Client: Which surface does this antibody Fv cover on its target, a GNAT family N-acetyltransferase from Rhodobacterales?

Target: MAEIVVTDPTSLDAGKIGAILSEHVDMTEWHPRVHSRAEEIHFASRMIALGWVRVARLDGAVIGFLACDRHDIVALYIHSGAQRQGVGKTLMLDAKQSKAHLTAWSYAQNIQAQNFYQSEGFTEDHRTDGCQNDLKLPDIKYTWNHNT

Starting design: VH: DVQLQESGPSLVKPSQTLSLTCSVTGDSVIAIQLSWIRKFPGNRLEYMGYVQIMGRKDYNPSLKSRISITRDTSKNQYYLDLNSVTTEDTATYYCANLLENYWGQGTLVTVSA VL: DIVLTQSPATLSVTPGNSVSLSCRASQSIKKSLHWYQQKSHESPRLLIKAASTLMSGIPSRFSGSGSGTDFTLSINSVETEDFGMYFCQQDYDLLTTFGGGTKLEIK

In silico complex, binder last:
Amino acid sequence: MAEIVVTDPTSLDAGKIGAILSEHVDMTEWHPRVHSRAEEIHFASRMIALGWVRVARLDGAVIGFLACDRHDIVALYIHSGAQRQGVGKTLMLDAKQSKAHLTAWSYAQNIQAQNFYQSEGFTEDHRTDGCQNDLKLPDIKYTWNHNT
Amino acid sequence: DVQLQESGPSLVKPSQTLSLTCSVTGDSVIAIQLSWIRKFPGNRLEYMGYVQIMGRKDYNPSLKSRISITRDTSKNQYYLDLNSVTTEDTATYYCANLLENYWGQGTLVTVSA
Amino acid sequence: DIVLTQSPATLSVTPGNSVSLSCRASQSIKKSLHWYQQKSHESPRLLIKAASTLMSGIPSRFSGSGSGTDFTLSINSVETEDFGMYFCQQDYDLLTTFGGGTKLEIK
Repeated sequence: MAEIVVTDPTSLDAGKIGAILSEHVDMTEWHPRVHSRAEEIHFASRMIALGWVRVARLDGAVIGFLACDRHDIVALYIHSGAQRQGVGKTLMLDAKQSKAHLTAWSYAQNIQAQNFYQSEGFTEDHRTDGCQNDLKLPDIKYTWNHNT
Repeated sequence: DVQLQESGPSLVKPSQTLSLTCSVTGDSVIAIQLSWIRKFPGNRLEYMGYVQIMGRKDYNPSLKSRISITRDTSKNQYYLDLNSVTTEDTATYYCANLLENYWGQGTLVTVSA
Repeated sequence: DIVLTQSPATLSVTPGNSVSLSCRASQSIKKSLHWYQQKSHESPRLLIKAASTLMSGIPSRFSGSGSGTDFTLSINSVETEDFGMYFCQQDYDLLTTFGGGTKLEIK
């Protein structure tokens, strides 16, 4: 019986979390690589230390993570081999349980993320030309409110 | 072990751009979440904006038409640019990591003709 | 914006007496309220995190209490080194805000 379980990470999970992020960057044609893989593991380690991270596990293996700073979803990534198994929805449900509202950003070119946030009850707040992100790519702010 | 130090001009003329540098030692600029805060005469503090660990910038709405925060990983520095300054922008400017509680020493910038 | 209102604006006290400083938020911020001390020509110094958690190296005469909208910083038996400015700060929202400050001065 394979169940997706959402838990707090340990410090030992930083490598896998960083690898999931790095794999996403490497597999995404429109996403330039602006950070090294070592830097992305360092992001993971810092987010864990800040208490932002929840991990999805299947048979003990980390298959996805969500990082949330207060109400802002900083990162949400799923291992490529675990796509379309409800991992994103499971992580999102976990995040929604303790929040009155959430915000998230998606690049305009990331149609999959946009569809996911819309299916999770997020609505578009506004768009930017990307001047405020590292990639300088157009992006979209989404909001979700509890009880709407 | 992390230290922050602000530097830049102490005097800027009205309508010019105020440009400041925050130099970081003891960690990489990509590993910290840096904020800019200023203290006006009269001791009021204003949060100006920050760069999130993953690189997203978020600015105080009252400043967002004039402010830019950038970083240079090769120099391990953050930068603040505030355009079109007036005498009301005279303040002591700090860079800080509010999440981990360390602050630079601050630098006084006077905007005067 | 979440507005933090500090009172009093100025508090005059004789060393050895105890004081309480107030910070009121315009909406509930739960315990996401922090207290700073700032002396002349110094950077702000975090005293109290999350309404009531005393930071390492801060004298035990400082304490914090409250949640929701009403918060208090207490200094038991004020010492001469305690005079200066005190600010509250909230980080409940991504747009952090500071209170207007309370000046603690010698009577």

Consultant: It covers a helical face around F43 and R46, neighbouring W52, the R70–V74 stretch, and a region around W105 and Q132–D139. Target residues have no prefix; H: and L: mark the binder's heavy and light chains, each numbered sequentially. All structures and outcomes here are computed, not measured.

Client: True or false: H:A31→G + H:G55→T + L:D93→P weakens binding.

Consultant: True, it is predicted to be weaker. H:G31 trades alanine's packing on H42 and R46 for a backbone hydrogen bond to R46. H:T55 presses against H35 and D134, while L:P93 moves a backbone bond from R70 to H71. No single mutation can be blamed, and the start remains the incumbent.

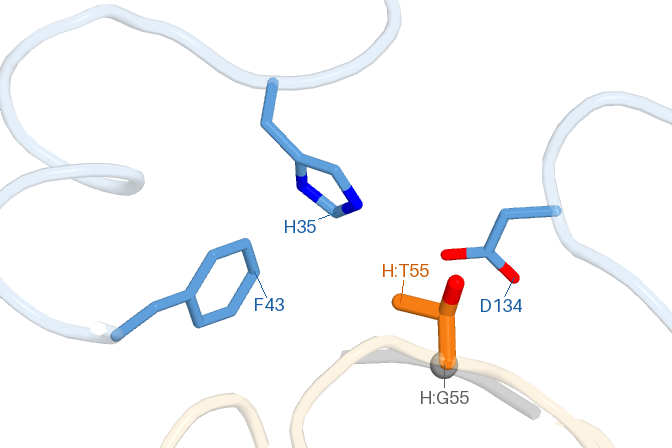
H:G55→T near H35, F43 and D134, with the old side chain gray, the new one orange and target residues blue. Throughout, dashed lines are the polar contacts of just the one model drawn; a bond that most other predictions lack is treated as absent in the text.

Client: Does H:Q52→R favour binding or disfavour it?

Consultant: Neither, by prediction, so it is not kept. In CDR-H2, glutamine hydrogen-bonds to D72 and rests on V74. Arginine makes a salt bridge with D72 but leaves V74, perhaps an even trade.

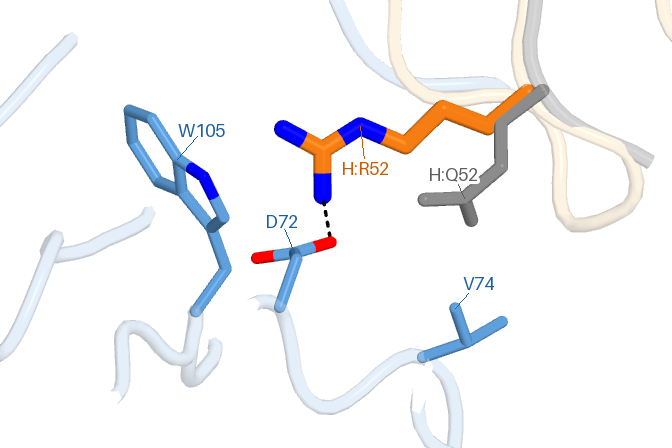
H:Q52→R with D72, V74 and W105.

Client: How would H:A31→I + H:I53→R + H:D58→N change the interaction?

Consultant: It would weaken it greatly in the model, and the binder sits differently. H:I53 lies against F43 and W52, whereas arginine pairs with D134 instead. H:I31 retains only R46, and H:N58 has no lasting contact. Putting a charge beside that aromatic patch is a plausible cause.

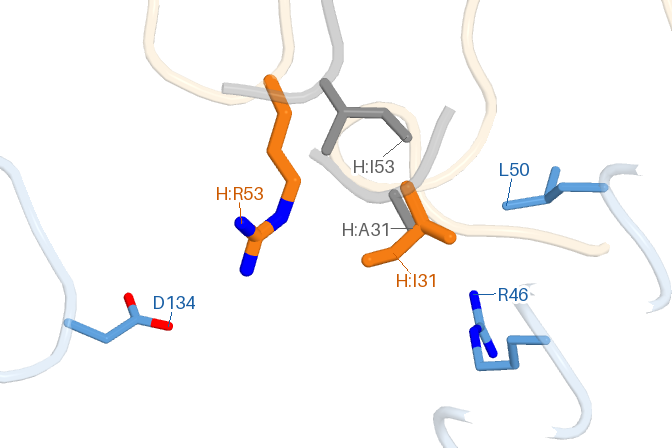
H:I53→R + H:A31→I with R46, L50 and D134, the old binder laid onto the new pose.

Client: After H:A31→L + H:K57→D + H:Y59→N, does the binder bind more or less avidly?

Consultant: Less avidly, the prediction says. H:K57 holds Q132 through backbone hydrogen bonds and packing, and H:Y59 leans on it too; their shorter replacements largely let go. H:L31 also loses the target, and the pose shifts, so the damage may have several sources.

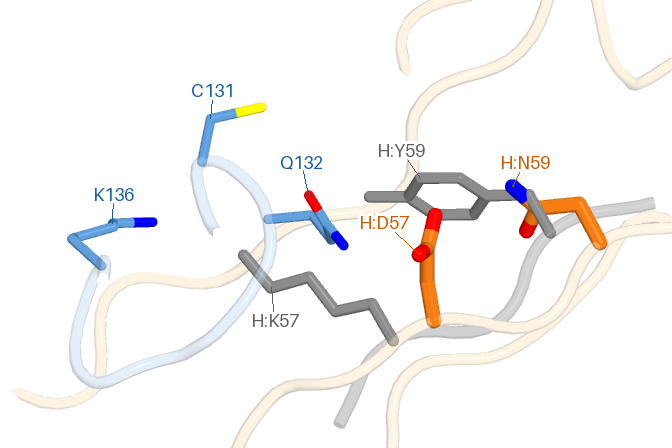
H:K57→D + H:Y59→N near C131, Q132 and K136.

Client: How should H:G55→E rank against the incumbent?

Consultant: Below it in predicted binding. Glycine only grazes Q132–D134. Glutamate gains a hydrogen bond to H35 but brings its negative charge close to D134. Repulsion may contribute, though the threonine variant also falls short, so this spot may simply suit glycine's small size and flexibility.

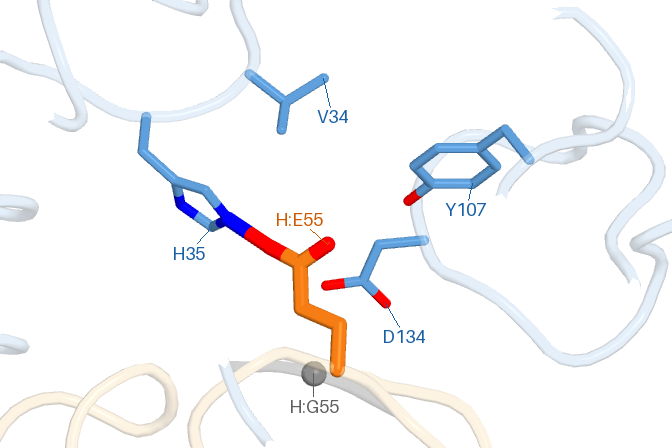
H:G55→E among V34, H35, Y107 and D134.

Client: Tighter or looser binding after H:R56→K?

Consultant: Looser, as modelled. Both side chains lie on W105, but lysine pairs with D72 where arginine pairs with D139, and H:M54 slips off M47. Charge alone seems insufficient: arginine's reach and flat tip probably help it serve both W105 and D139.

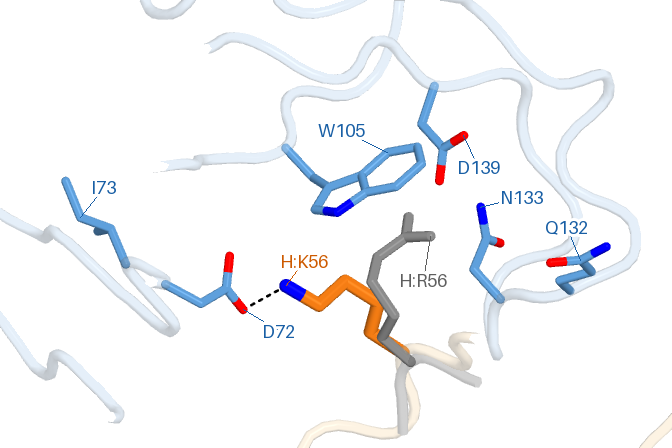
H:R56→K with D72, W105 and D139.

Client: True or false: H:G55→F + L:D91→N + L:L94→P weakens binding.

Consultant: True, the expected binding is weaker. H:F55 adds bulk without finding real packing. In CDR-L3, L:N91 keeps the backbone bond to R70, but L:P94 gives up leucine's packing on D72. Losing the glycine or the leucine could account for it.

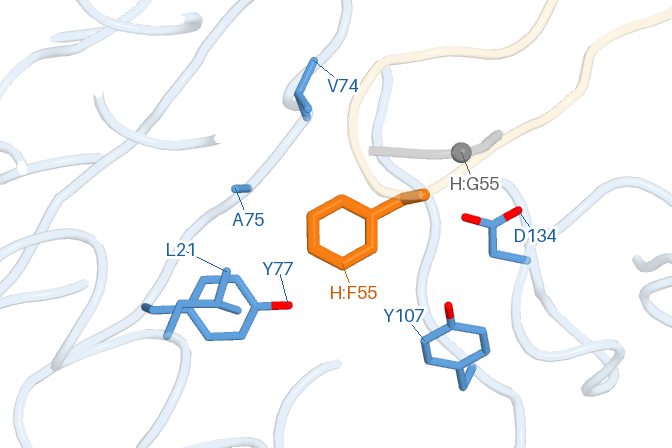
H:G55→F near V74, Y77, Y107 and D134.

Client: Does H:R56→Q + L:D93→N + L:L94→F favour binding or disfavour it?

Consultant: The prediction disfavours it. Neutral H:Q56 stays on W105 but cannot form the D139 salt bridge. L:N93 loses the backbone bond to R70, and L:F94 finds no stable partner. A new bridge from H:D58 to K141 apparently fails to compensate.

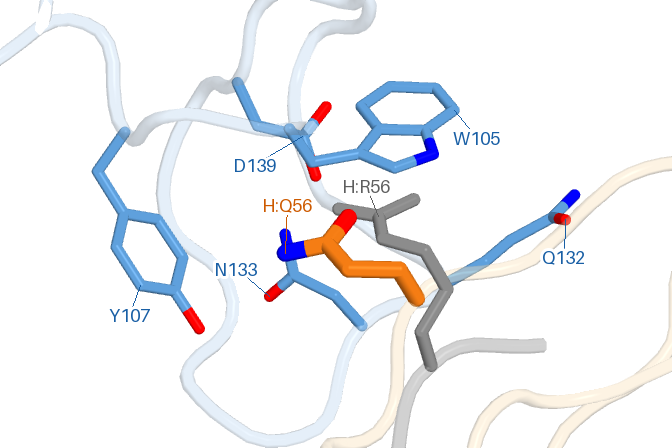
H:R56→Q with W105, Y107 and D139.

Client: How would H:D27→E + H:L99→F + L:L94→I change the interaction?

Consultant: It likely wouldn't change predicted binding, so the incumbent stays. In CDR-H1, the longer H:E27 reaches H42 and forms a salt bridge with R46. In CDR-H3, H:F99 keeps L50 but loses W52, while L:I94 merely brushes D72. Gains and losses may cancel.

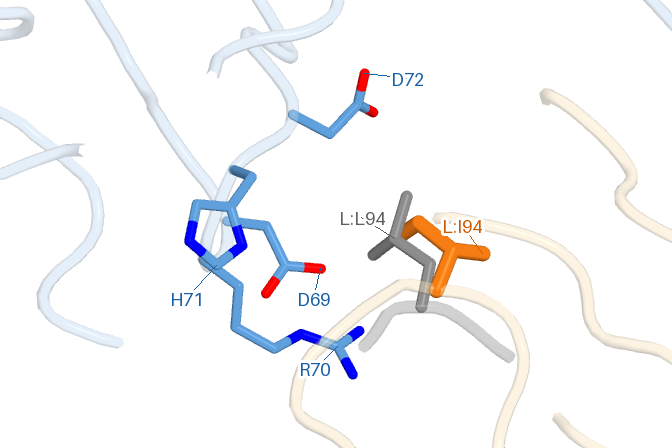
L:L94→I beside D69, R70, H71 and D72.

Client: After H:A31→N, does the binder bind more or less avidly?

Consultant: Less avidly, according to the model. Asparagine hydrogen-bonds to H42 but abandons alanine's packing on R46. A polar group may not repay the cost of shedding water against this helix.

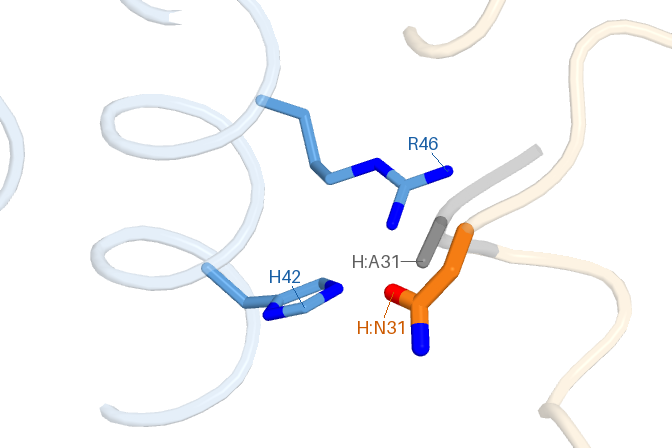
H:A31→N with H42 and R46.

Client: How should L:D93→H rank against the incumbent?

Consultant: Level with it in predicted binding, and it is not adopted. The backbone bond to R70 disappears, and histidine makes no persistent contact in its place. That bond evidently contributes little.

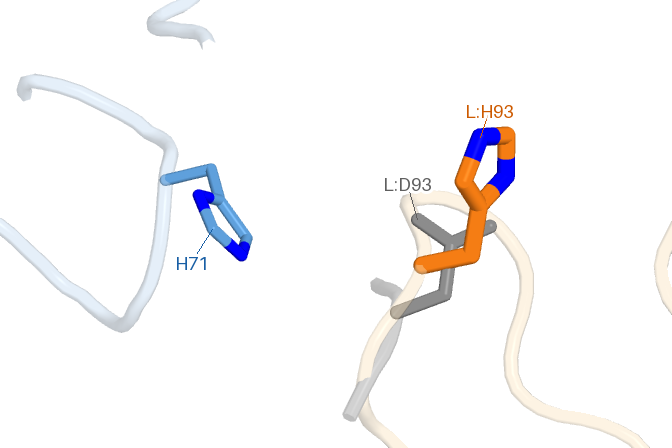
L:D93→H near H71.

Client: Tighter or looser binding after L:Y92→S?

Consultant: Neither, really, as computed. Tyrosine only skims R70 and H71, and serine gains a backbone bond to H71. The ring seems dispensable here, and the start is still the incumbent.

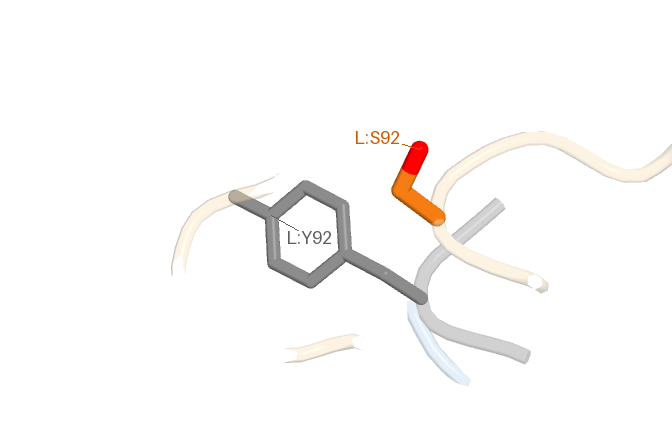
L:Y92→S, with no target residue close enough to be drawn.

Client: True or false: L:D91→F weakens binding.

Consultant: False, it is predicted to bind more strongly and becomes the incumbent. Both residues make the same backbone bond to R70, so the contacts don't explain the gain. Phenylalanine might steady the loop, but that is conjecture.

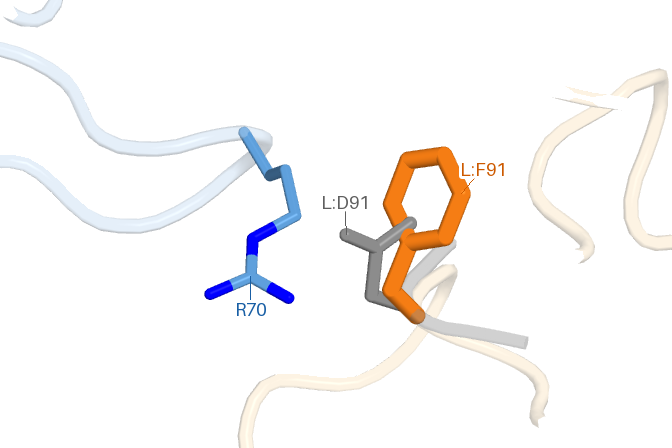
L:D91→F beside R70.

Client: Does H:A31→F + H:I53→L + H:D58→F favour binding or disfavour it?

Consultant: The prediction favours it, and all three join L:F91 in the incumbent. H:F31 spreads across E39, H42 and F43, keeping a backbone bond to R46 that alanine makes in the previous incumbent. H:L53 touches F43 and W52, where isoleucine by now reaches only W52. H:F58 hardly meets the target. Fuller nonpolar coverage of the helix is the likely benefit, though no mutation is isolated.

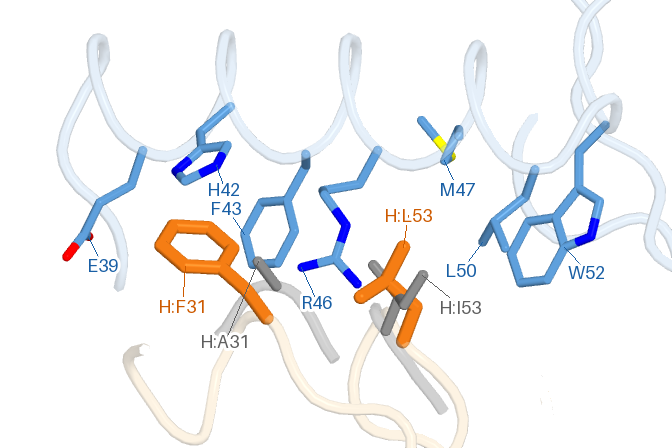
H:I53→L + H:A31→F against E39, H42, F43, R46 and W52.

Client: How would H:K57→I + L:D93→E + L:T96→V change the interaction?

Consultant: It would strengthen predicted binding, and all three are carried forward. H:I57 preserves backbone pairing with Q132 while removing a positive charge near K136. L:E93 loses the R70 bond, and L:V96 only grazes R70. Elsewhere, H:Y50 gains hydrogen bonds to D69 and R70, and H:Q52 to D69, although H:I30 leaves the helix and H:E100 loses its R46 salt bridge. Reduced repulsion and the new bonds may both help.

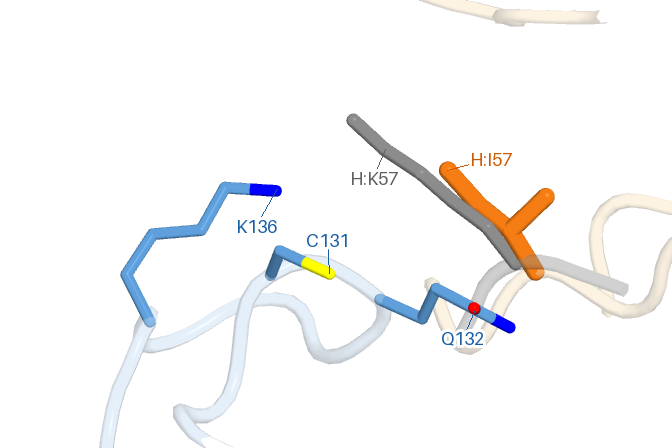
H:K57→I near C131, Q132 and K136.

Client: After H:F31→Y + L:F91→G + L:L94→G, does the binder bind more or less avidly?

Consultant: Much less avidly, the model suggests, so the incumbent stands. H:Y31 reproduces phenylalanine's contacts, which directs suspicion toward the light chain. L:L94 packs on D69, R70 and D72 in the incumbent, and glycine loses all of that. L:G91 makes a backbone bond to R70, but two glycines may leave the loop too flexible.

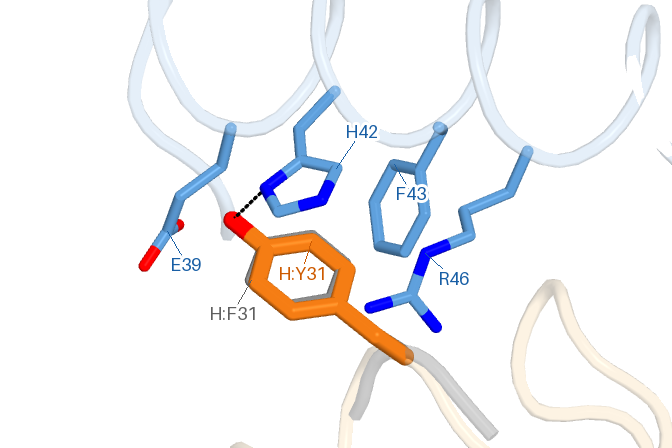
H:F31→Y with E39, H42, F43 and R46.

Client: How should H:Q52→F + H:G55→Y + H:R56→T rank against the incumbent?

Consultant: Far below it in predicted binding, with a shifted pose. H:F52 touches W52 but cannot make glutamine's hydrogen bonds to D69 and D72. H:T56 loses D139 and most contact with W105, and bulky H:Y55 settles nowhere. H:Y50 also loses its bonds. Dismantling this polar network probably explains much of the drop.

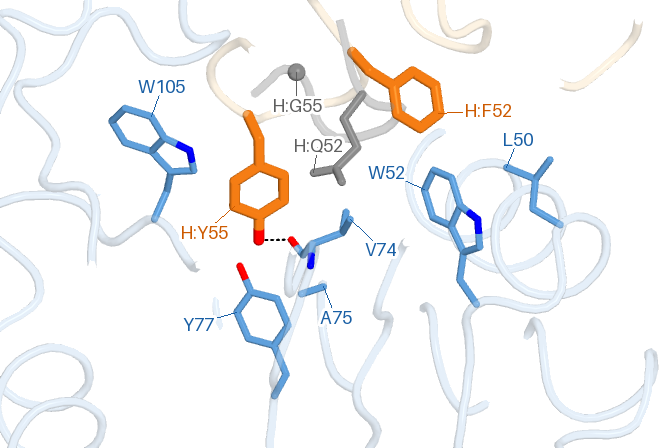
H:G55→Y + H:Q52→F near W52, V74, Y77 and W105, the old binder laid onto the new pose.

Client: Which design comes out best overall?

Consultant: The incumbent carrying H:A31→F + H:I53→L + H:K57→I + H:D58→F + L:D91→F + L:D93→E + L:T96→V. It is predicted to bind far better than the start, with a confidently modelled interface.

Its sequence: VH: DVQLQESGPSLVKPSQTLSLTCSVTGDSVIFIQLSWIRKFPGNRLEYMGYVQLMGRIFYNPSLKSRISITRDTSKNQYYLDLNSVTTEDTATYYCANLLENYWGQGTLVTVSA VL: DIVLTQSPATLSVTPGNSVSLSCRASQSIKKSLHWYQQKSHESPRLLIKAASTLMSGIPSRFSGSGSGTDFTLSINSVETEDFGMYFCQQFYELLVTFGGGTKLEIK

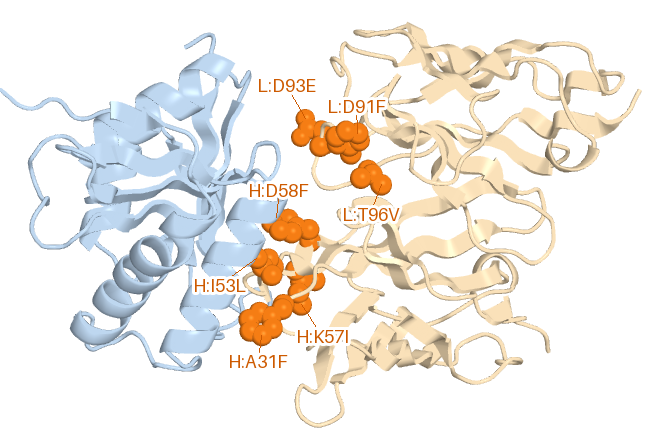
The whole final complex, with the target pale blue, the binder pale orange and side chains that differ from the start as orange spheres.

Client: What does this target want from a binder?

Consultant: The predictions favour nonpolar cover over the helix and nearby W52: phenylalanine at H:31, leucines at H:53 and H:99, and H:M54 on F43. Around that they favour well-placed polar partners, with H:Y50 and H:Q52 on the D69–D72 stretch, H:R56 between W105 and D139, H:D27 at R46 and framework H:R71 at D134. Q132 suits backbone pairing from an uncharged H:57, with H:Y59 alongside. In the light chain, they favour phenylalanine at L:91 and leucine at L:94, while L:92 and L:93 look more tolerant.

They argue against replacing H:G55 or H:R56, placing asparagine at H:31, and, from combined steps only, putting a charge at H:53 or stripping CDR-L3 down to glycines. An extra hydrogen bond or salt bridge is no assurance of better predicted binding when it costs packing or brings like charges together.